Client: The target is hypoxanthine phosphoribosyltransferase from the Nitrospinae/Tectomicrobia group: MPLGNVVISQEEIRRRTAALAREIETAIPDGDLHVIITLKGGLFFGADLIRALRREVTLGFITASSYGGGTESTGKVLLKASDVGKITGRHVLIVEDIIDTGRTLEAVVGAIREQAPASVRTAALIDKPSRHKAPIDADFIGFPVEDVFLVGYGLDYAEKFRDLPDIRAFEL

The starting minibinder is: SKKAREKKLAELKAKMEKNKKAMEKALAEPKIEKDDVDLITALSKFQIDRLEDESPEAAEEFKNALDDFIRKANQ

Predicted starting complex, target first:
Amino acid sequence: MPLGNVVISQEEIRRRTAALAREIETAIPDGDLHVIITLKGGLFFGADLIRALRREVTLGFITASSYGGGTESTGKVLLKASDVGKITGRHVLIVEDIIDTGRTLEAVVGAIREQAPASVRTAALIDKPSRHKAPIDADFIGFPVEDVFLVGYGLDYAEKFRDLPDIRAFEL
Amino acid sequence: SKKAREKKLAELKAKMEKNKKAMEKALAEPKIEKDDVDLITALSKFQIDRLEDESPEAAEEFKNALDDFIRKANQ
Repeated sequence: MPLGNVVISQEEIRRRTAALAREIETAIPDGDLHVIITLKGGLFFGADLIRALRREVTLGFITASSYGGGTESTGKVLLKASDVGKITGRHVLIVEDIIDTGRTLEAVVGAIREQAPASVRTAALIDKPSRHKAPIDADFIGFPVEDVFLVGYGLDYAEKFRDLPDIRAFEL
Repeated sequence: SKKAREKKLAELKAKMEKNKKAMEKALAEPKIEKDDVDLITALSKFQIDRLEDESPEAAEEFKNALDDFIRKANQ
């Protein structure tokens, strides 16, 4: 099968990531920043974003497959099944590769807030505005994109194409 | 609006038919490549999820077609 067309180039990602880092530094108070990356898709954007930040960060991770519903007990299971790090009293930045319906983001934010952070903000490289169903948006958005099937830069199908330096759309 | 929803459903059904044709083409090949099965499966699941919002009945039909495709591709 041929590769899809490039929707967002490596250079566009690099430039936008740097700009997002400046927005985050302006918006989030000085001090330690605890960054929680949603795996596996968010690994690539998250790694590049934290290296563009000009401040000390600590890291945690949430695996999307370990994500549960929005109840308090379900949120505790999500956090126990993930290496999220210490949340209480910290400024937390949640990093996603893509926001589709927003349901995952809503659940993750809810679970993190139960741990009494000082603040919670969210960053997503890709947003699909036409797909939103949950009443939550990311605080920092890289690229709004049409609802097409995407791969690359962490996004995959069958664990393929995560390592592409760009984001591509597939259509049949 | 009613027209906007009808247009969206028609577009989703057209994509469903394109995926079904891709399934038929892959099954007609002397040797079915795993990469082709994986791509067709991923794109079909993507479309089924969107179709579910607009027509659960059409989404179920598409899901059944995909299940049949996967079974035949594994024979």

Consultant: All structures and outcomes here are computed predictions, with no binding measurements behind them.

Client: The first trial changes the binder's D to E at position 35 and L to E at position 39. D35 forms a salt bridge with target K160, and L39 rests against target M1, Y157 and F170. Predict which way affinity shifts.

Consultant: Downward; predicted affinity drops, and no reliable bound arrangement emerges. A charge is probably unwelcome among those hydrophobic target residues. The starting design remains the running best.

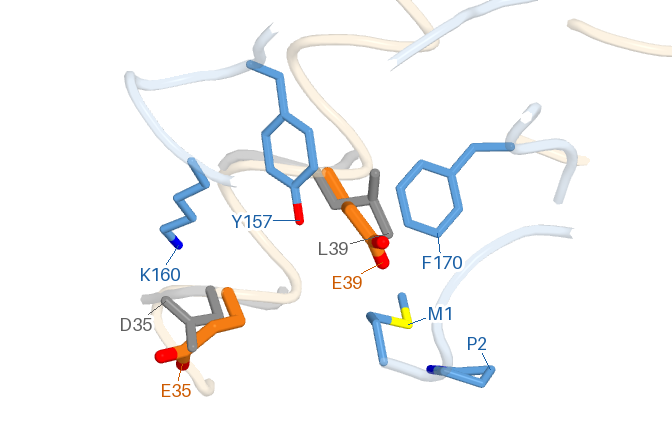
D to E at position 35 and L to E at position 39, overlaid on the earlier pose, with old side chains gray, new ones orange, and target M1, Y157, K160 and F170 blue. Dashes in these pictures mark polar contacts in a single prediction; the text follows the consensus of the predictions, so the two can differ.

Client: Is the target predicted to be held more firmly with D to M at position 36 and F to Y at position 46? D36 touches target M1; F46 lies against target D147, V148 and F149.

Consultant: No, about as firmly in the model. Both keep those contacts, and Y46 adds hydrogen bonds to target K128, D147 and nearby backbone. These may only repay the cost of stripping water from its hydroxyl. Neither mutation is kept.

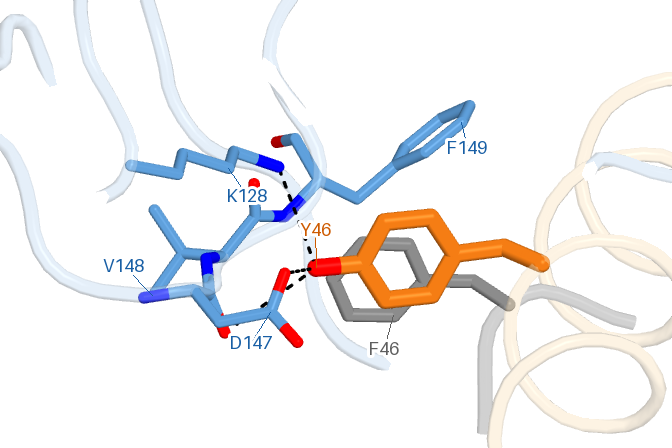
F to Y at position 46, with target K128, D147, V148 and F149.

Client: What happens with D to I at position 36 and L to A at position 43? D36 meets target M1, and L43 sits against target F149 and L172.

Consultant: Predicted binding deteriorates, so both are dropped. The binder's placement becomes uncertain; alanine is probably too small to cover that hydrophobic patch.

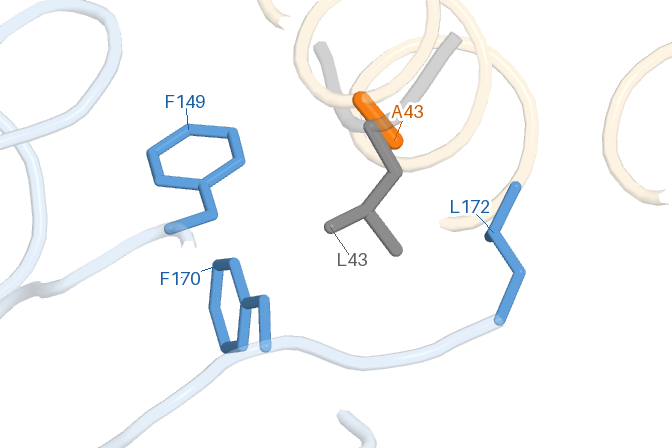
L to A at position 43, with target F149, F170 and L172.

Client: Identify the impact of L to V at position 39 and R to K at position 50. L39 touches target M1, Y157 and F170. R50 forms salt bridges with target D100 and D147, close to the target's positive K128 and R131.

Consultant: Computed binding strength decreases sharply, leaving no dependable complex, and both are discarded. Valine has less reach than leucine, and lysine may not span two acids as arginine's broad tip can. Either could be responsible.

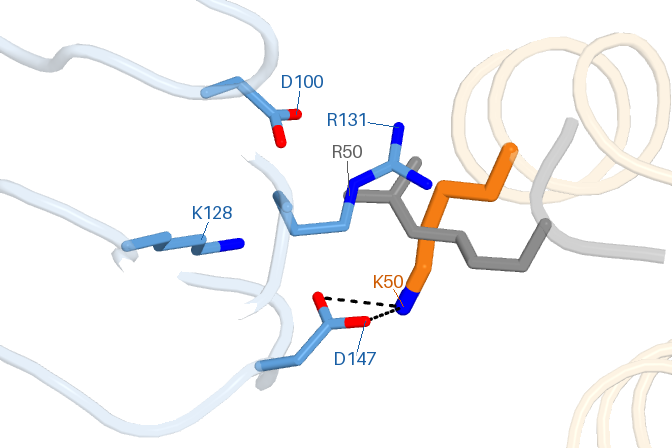
R to K at position 50, with target D100, K128, R131 and D147.

Client: What would you expect from K to R at position 18 and L to F at position 39? K18 hydrogen-bonds to the backbone of target L172; L39 contacts target M1, Y157 and F170.

Consultant: Expect roughly unchanged binding, so the running best stands. F39 additionally reaches target L172, but R18 only grazes that residue, and binder A42 loses target F149. Gains and losses may cancel.

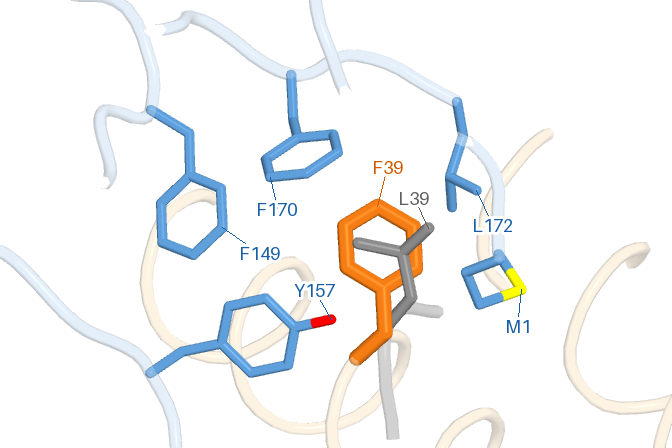
L to F at position 39, with target M1, Y157, F170 and L172.

Client: Does the modelled binder become less sticky with A to W at position 22 and R to K at position 50? A22 just brushes target L172, while R50 bridges target D100 and D147.

Consultant: Yes, it is predicted to be far less sticky, and neither is kept. No trustworthy arrangement emerges. Lysine at 50 is again suspect, although the bulky tryptophan could also clash.

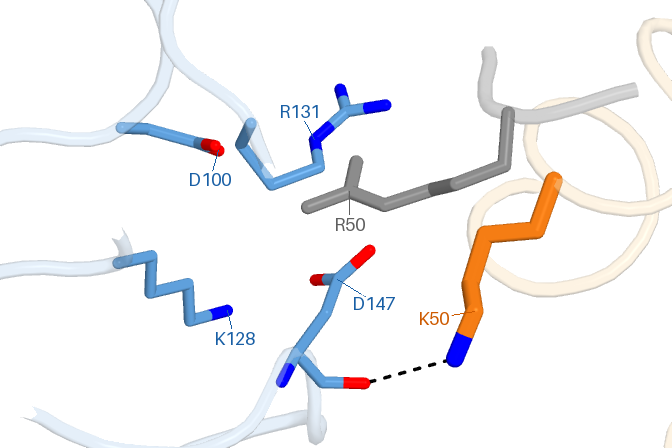
R to K at position 50, beside target D100, K128, R131 and D147.

Client: Predict the affinity shift for L to F at position 39 and R to A at position 71. L39 meets target M1, Y157 and F170; R71, in the third helix, has no lasting target contact.

Consultant: Upward; predicted affinity rises, making this the running best. F39 adds target F149 and L172, while binder D38 loses target Y157. The ring plausibly fills the hydrophobic patch better, though A71 may contribute despite having no steady contact.

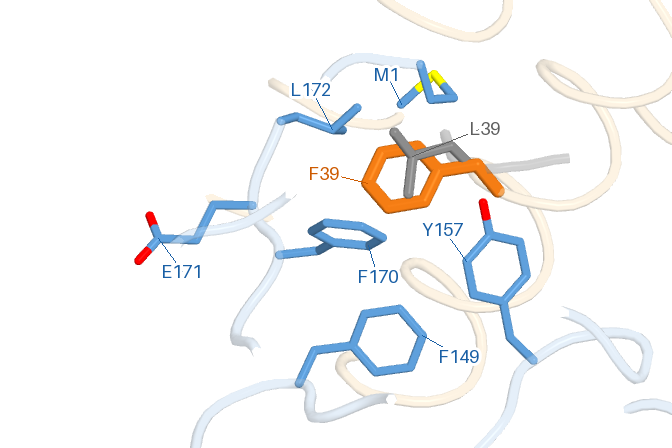
L to F at position 39, with target M1, F149, Y157, F170 and L172.

Client: Is a firmer hold expected from A to I at position 14 and A to V at position 58? Neither alanine consistently touches the target.

Consultant: No, the expected hold is about the same, and neither is retained. Both new side chains stay off the interface, which probably explains it, although binder K18 slips away from target L172.

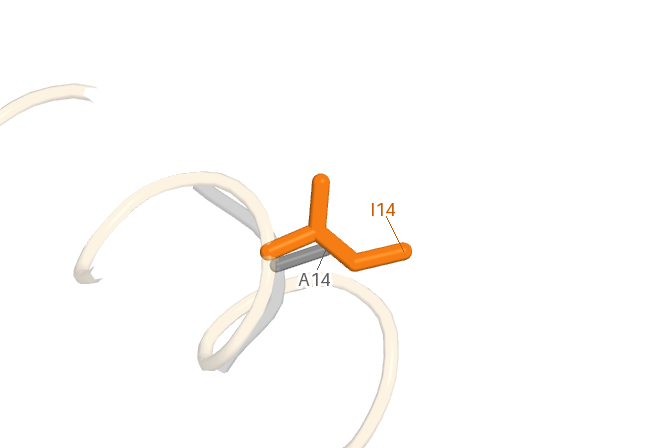
A to I at position 14, with no target residue close enough to draw.

Client: What happens with N to L at position 19 and L to Y at position 43? Both old residues touch target L172, and L43 also meets target F149.

Consultant: Predicted binding improves, and both join the running best. Those contacts persist and Y43 adds target E171, while binder A22 loses target L172. Leucine may suit the target's hydrophobic tail better, and tyrosine may cover more of it, but their contributions cannot be separated.

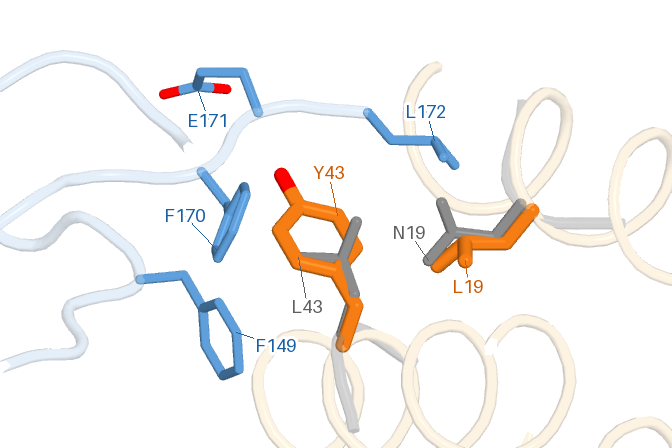
N to L at position 19 and L to Y at position 43, with target F149, F170, E171 and L172.

Client: Identify the impact of F to W at position 39 alone. F39 currently nestles against target M1, F149, Y157 and F170.

Consultant: Modelled binding strength decreases, so F39 stays. W39 touches target M1, Y157 and L172 but loses F149 and F170, suggesting that the double ring fits this space poorly.

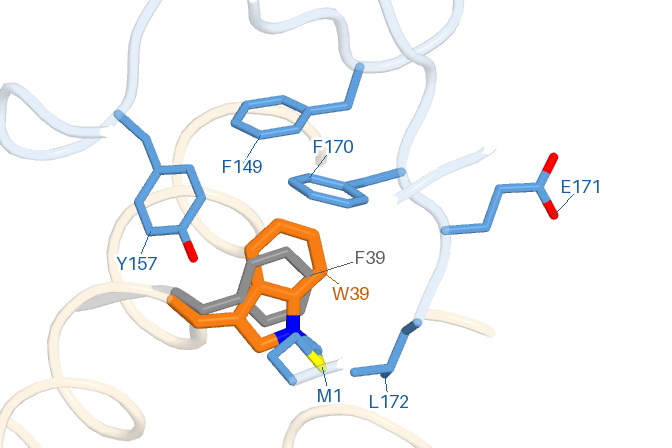
F to W at position 39, with target M1, F149, Y157, F170 and L172.

Client: What would you expect from L to M at position 19 and D to Y at position 38? L19 touches target L172; D38 touches target A158 and pairs with target K160.

Consultant: Expect much weaker binding; both are rejected. The model cannot place the binder reliably. Losing the charge pair with K160 is a plausible cause, though methionine may share the blame.

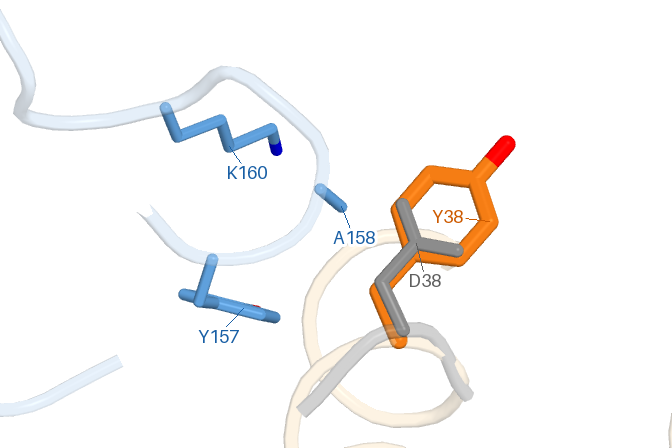
D to Y at position 38, with target Y157, A158 and K160.

Client: Is the binder predicted to be less sticky with D to S at position 35 and R to E at position 50? D35 pairs with target K160, and R50 with target D100 and D147.

Consultant: Yes, far less sticky by prediction, so neither carries forward. There is no convincing complex to inspect, but E50 would probably repel both target acids, and serine cannot form a salt bridge.

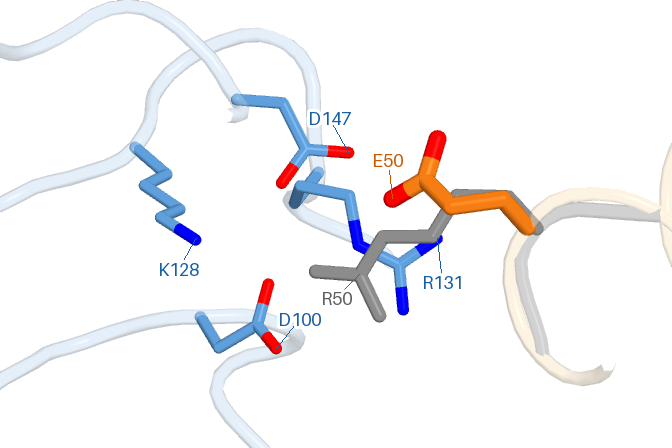
R to E at position 50, overlaid on the earlier pose, with target D100, K128, R131 and D147.

Client: Predict the direction for K to R at position 18 and F to L at position 39. K18 now skims target L172; F39 contacts target M1, F149, Y157 and F170.

Consultant: Downward; computed affinity drops, and the running best stands. R18 hydrogen-bonds to the backbone of target L172, but L39 misses target F149. That fits a preference for phenylalanine, without ruling out a cost from R18.

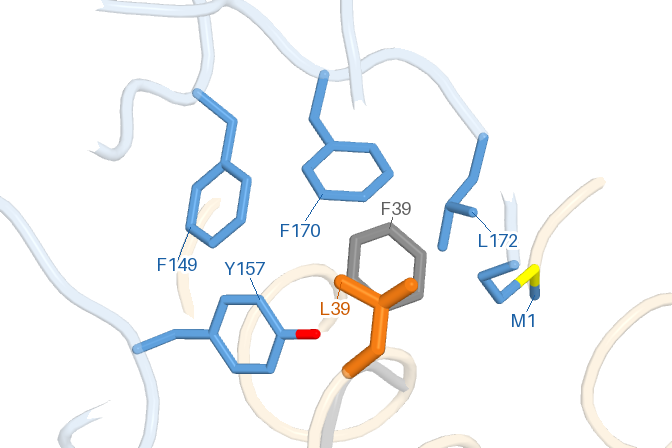
F to L at position 39, with target M1, F149, Y157 and F170.

Client: Does D to E at position 35 alone give a firmer predicted hold? D35 has its salt bridge with target K160.

Consultant: No, the predicted hold is about as firm, and D35 stays. E35 only brushes target M1 and K160, so that bridge seems dispensable. This points to E39 as the problem in the first trial.

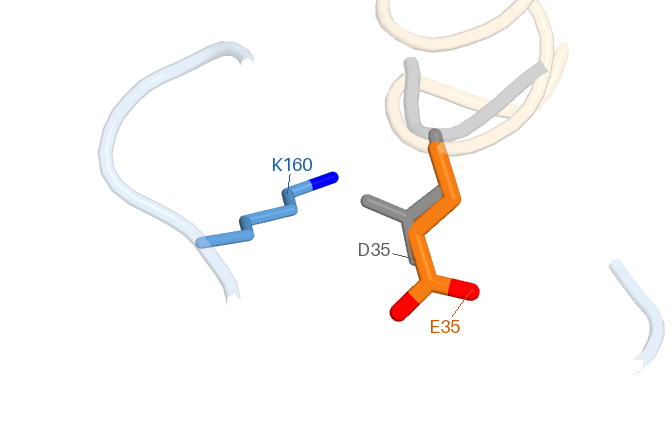
D to E at position 35, with target K160.

Client: What happens with D to L at position 36? D36 now makes only glancing contact with target M1.

Consultant: Predicted binding stays level, and the mutation is dropped. L36 hardly reaches M1 either, suggesting a tolerant position at the interface's edge.

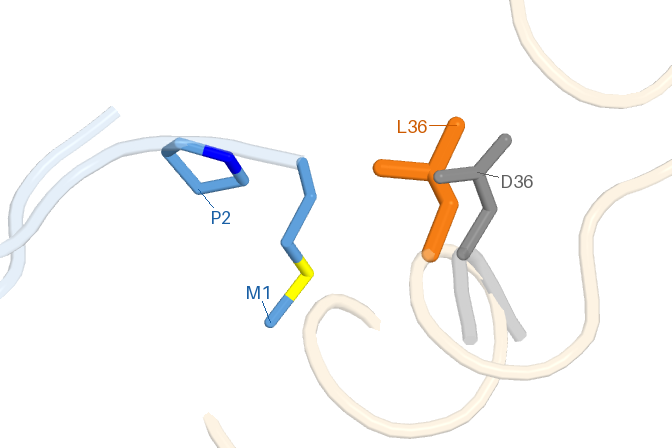
D to L at position 36, with target M1 and P2.

Client: Identify the impact of D to F at position 38 and L to Q at position 66. D38 contacts target A158 and K160; L66 leans on target T71.

Consultant: Computed binding strength falls steeply, and both are discarded. F38 touches target Y157, A158, K160 and F161 without the salt bridge, and Q66 loses T71. Binder D36 gains a hydrogen bond to target M1 and binder F39 reaches F161, but F39 loses target F149 and Y157, and binder Y43 also loses F149. The hydrophobic center appears to be displaced.

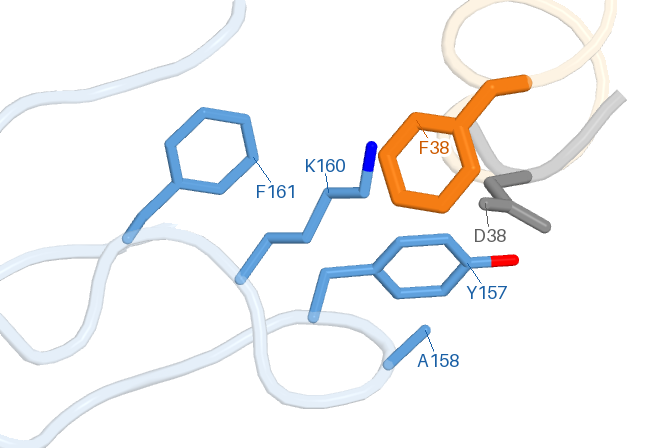
D to F at position 38, with target Y157, A158, K160 and F161.

Client: What would you expect from Q to V at position 47? Q47, in the second helix, makes no consistent target contact.

Consultant: Expect stronger binding; this becomes the running best. V47 has no steady contact either, so the explanation is uncertain. Binder K15 gains target L172, and binder Y43 trades target E171 for packing and a backbone hydrogen bond with target F170, while binder F39 loses target F149. Valine may subtly alter how the helices sit.

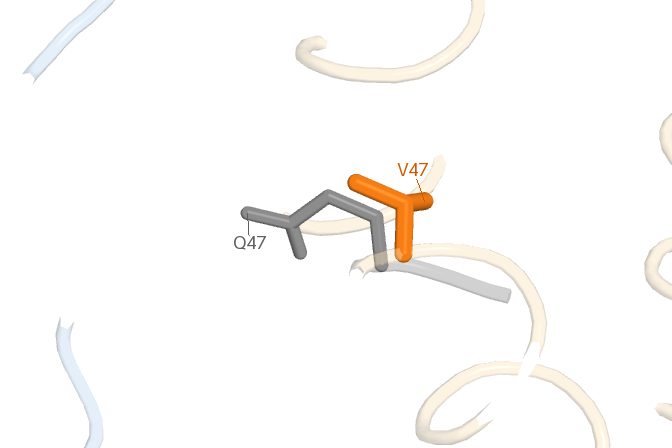
Q to V at position 47, with no target residue close enough to draw.

Client: Which design is best overall?

Consultant: This one, predicted to bind far better than the start. It carries N to L at position 19, L to F at position 39, L to Y at position 43, Q to V at position 47 and R to A at position 71: SKKAREKKLAELKAKMEKLKKAMEKALAEPKIEKDDVDFITAYSKFVIDRLEDESPEAAEEFKNALDDFIAKANQ

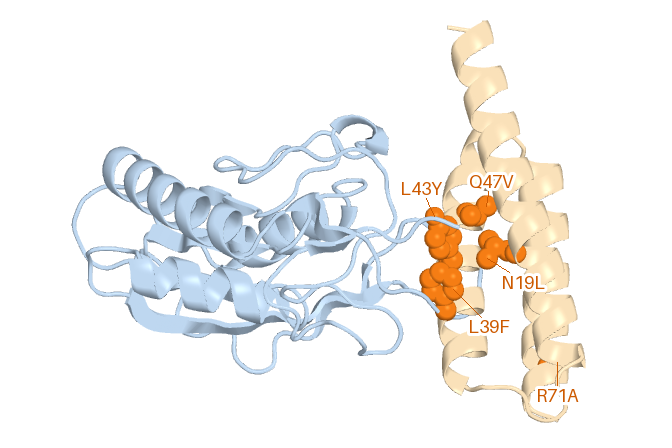
The whole final complex, with the target pale blue, the binder pale orange, and side chains that differ from the start as orange spheres.

Client: What does this target want from a binder?

Consultant: The predictions favor a second helix with a hydrophobic middle and charged ends. Binder F39, A42, Y43 and F46 cover the target patch around F149, Y157, F170 and L172. From the other helices, L19 meets target L172 and L66 meets target T71. Phenylalanine looks best among the residues tried at 39, position 43 seems to need bulk, and valine at 47 appears to help indirectly.

At the ends, they favor keeping binder D38 opposite target K160 and binder R50 between target D100 and D147, while binder D49 and D53 pair with target R131. Every trial replacing D38 or R50 fares far worse, though each includes another mutation. The predictions also argue against tryptophan at 39, and probably against glutamate or valine there and alanine at 43. The mutations tried at 14, 35, 36, 46 and 58 show no predicted gain.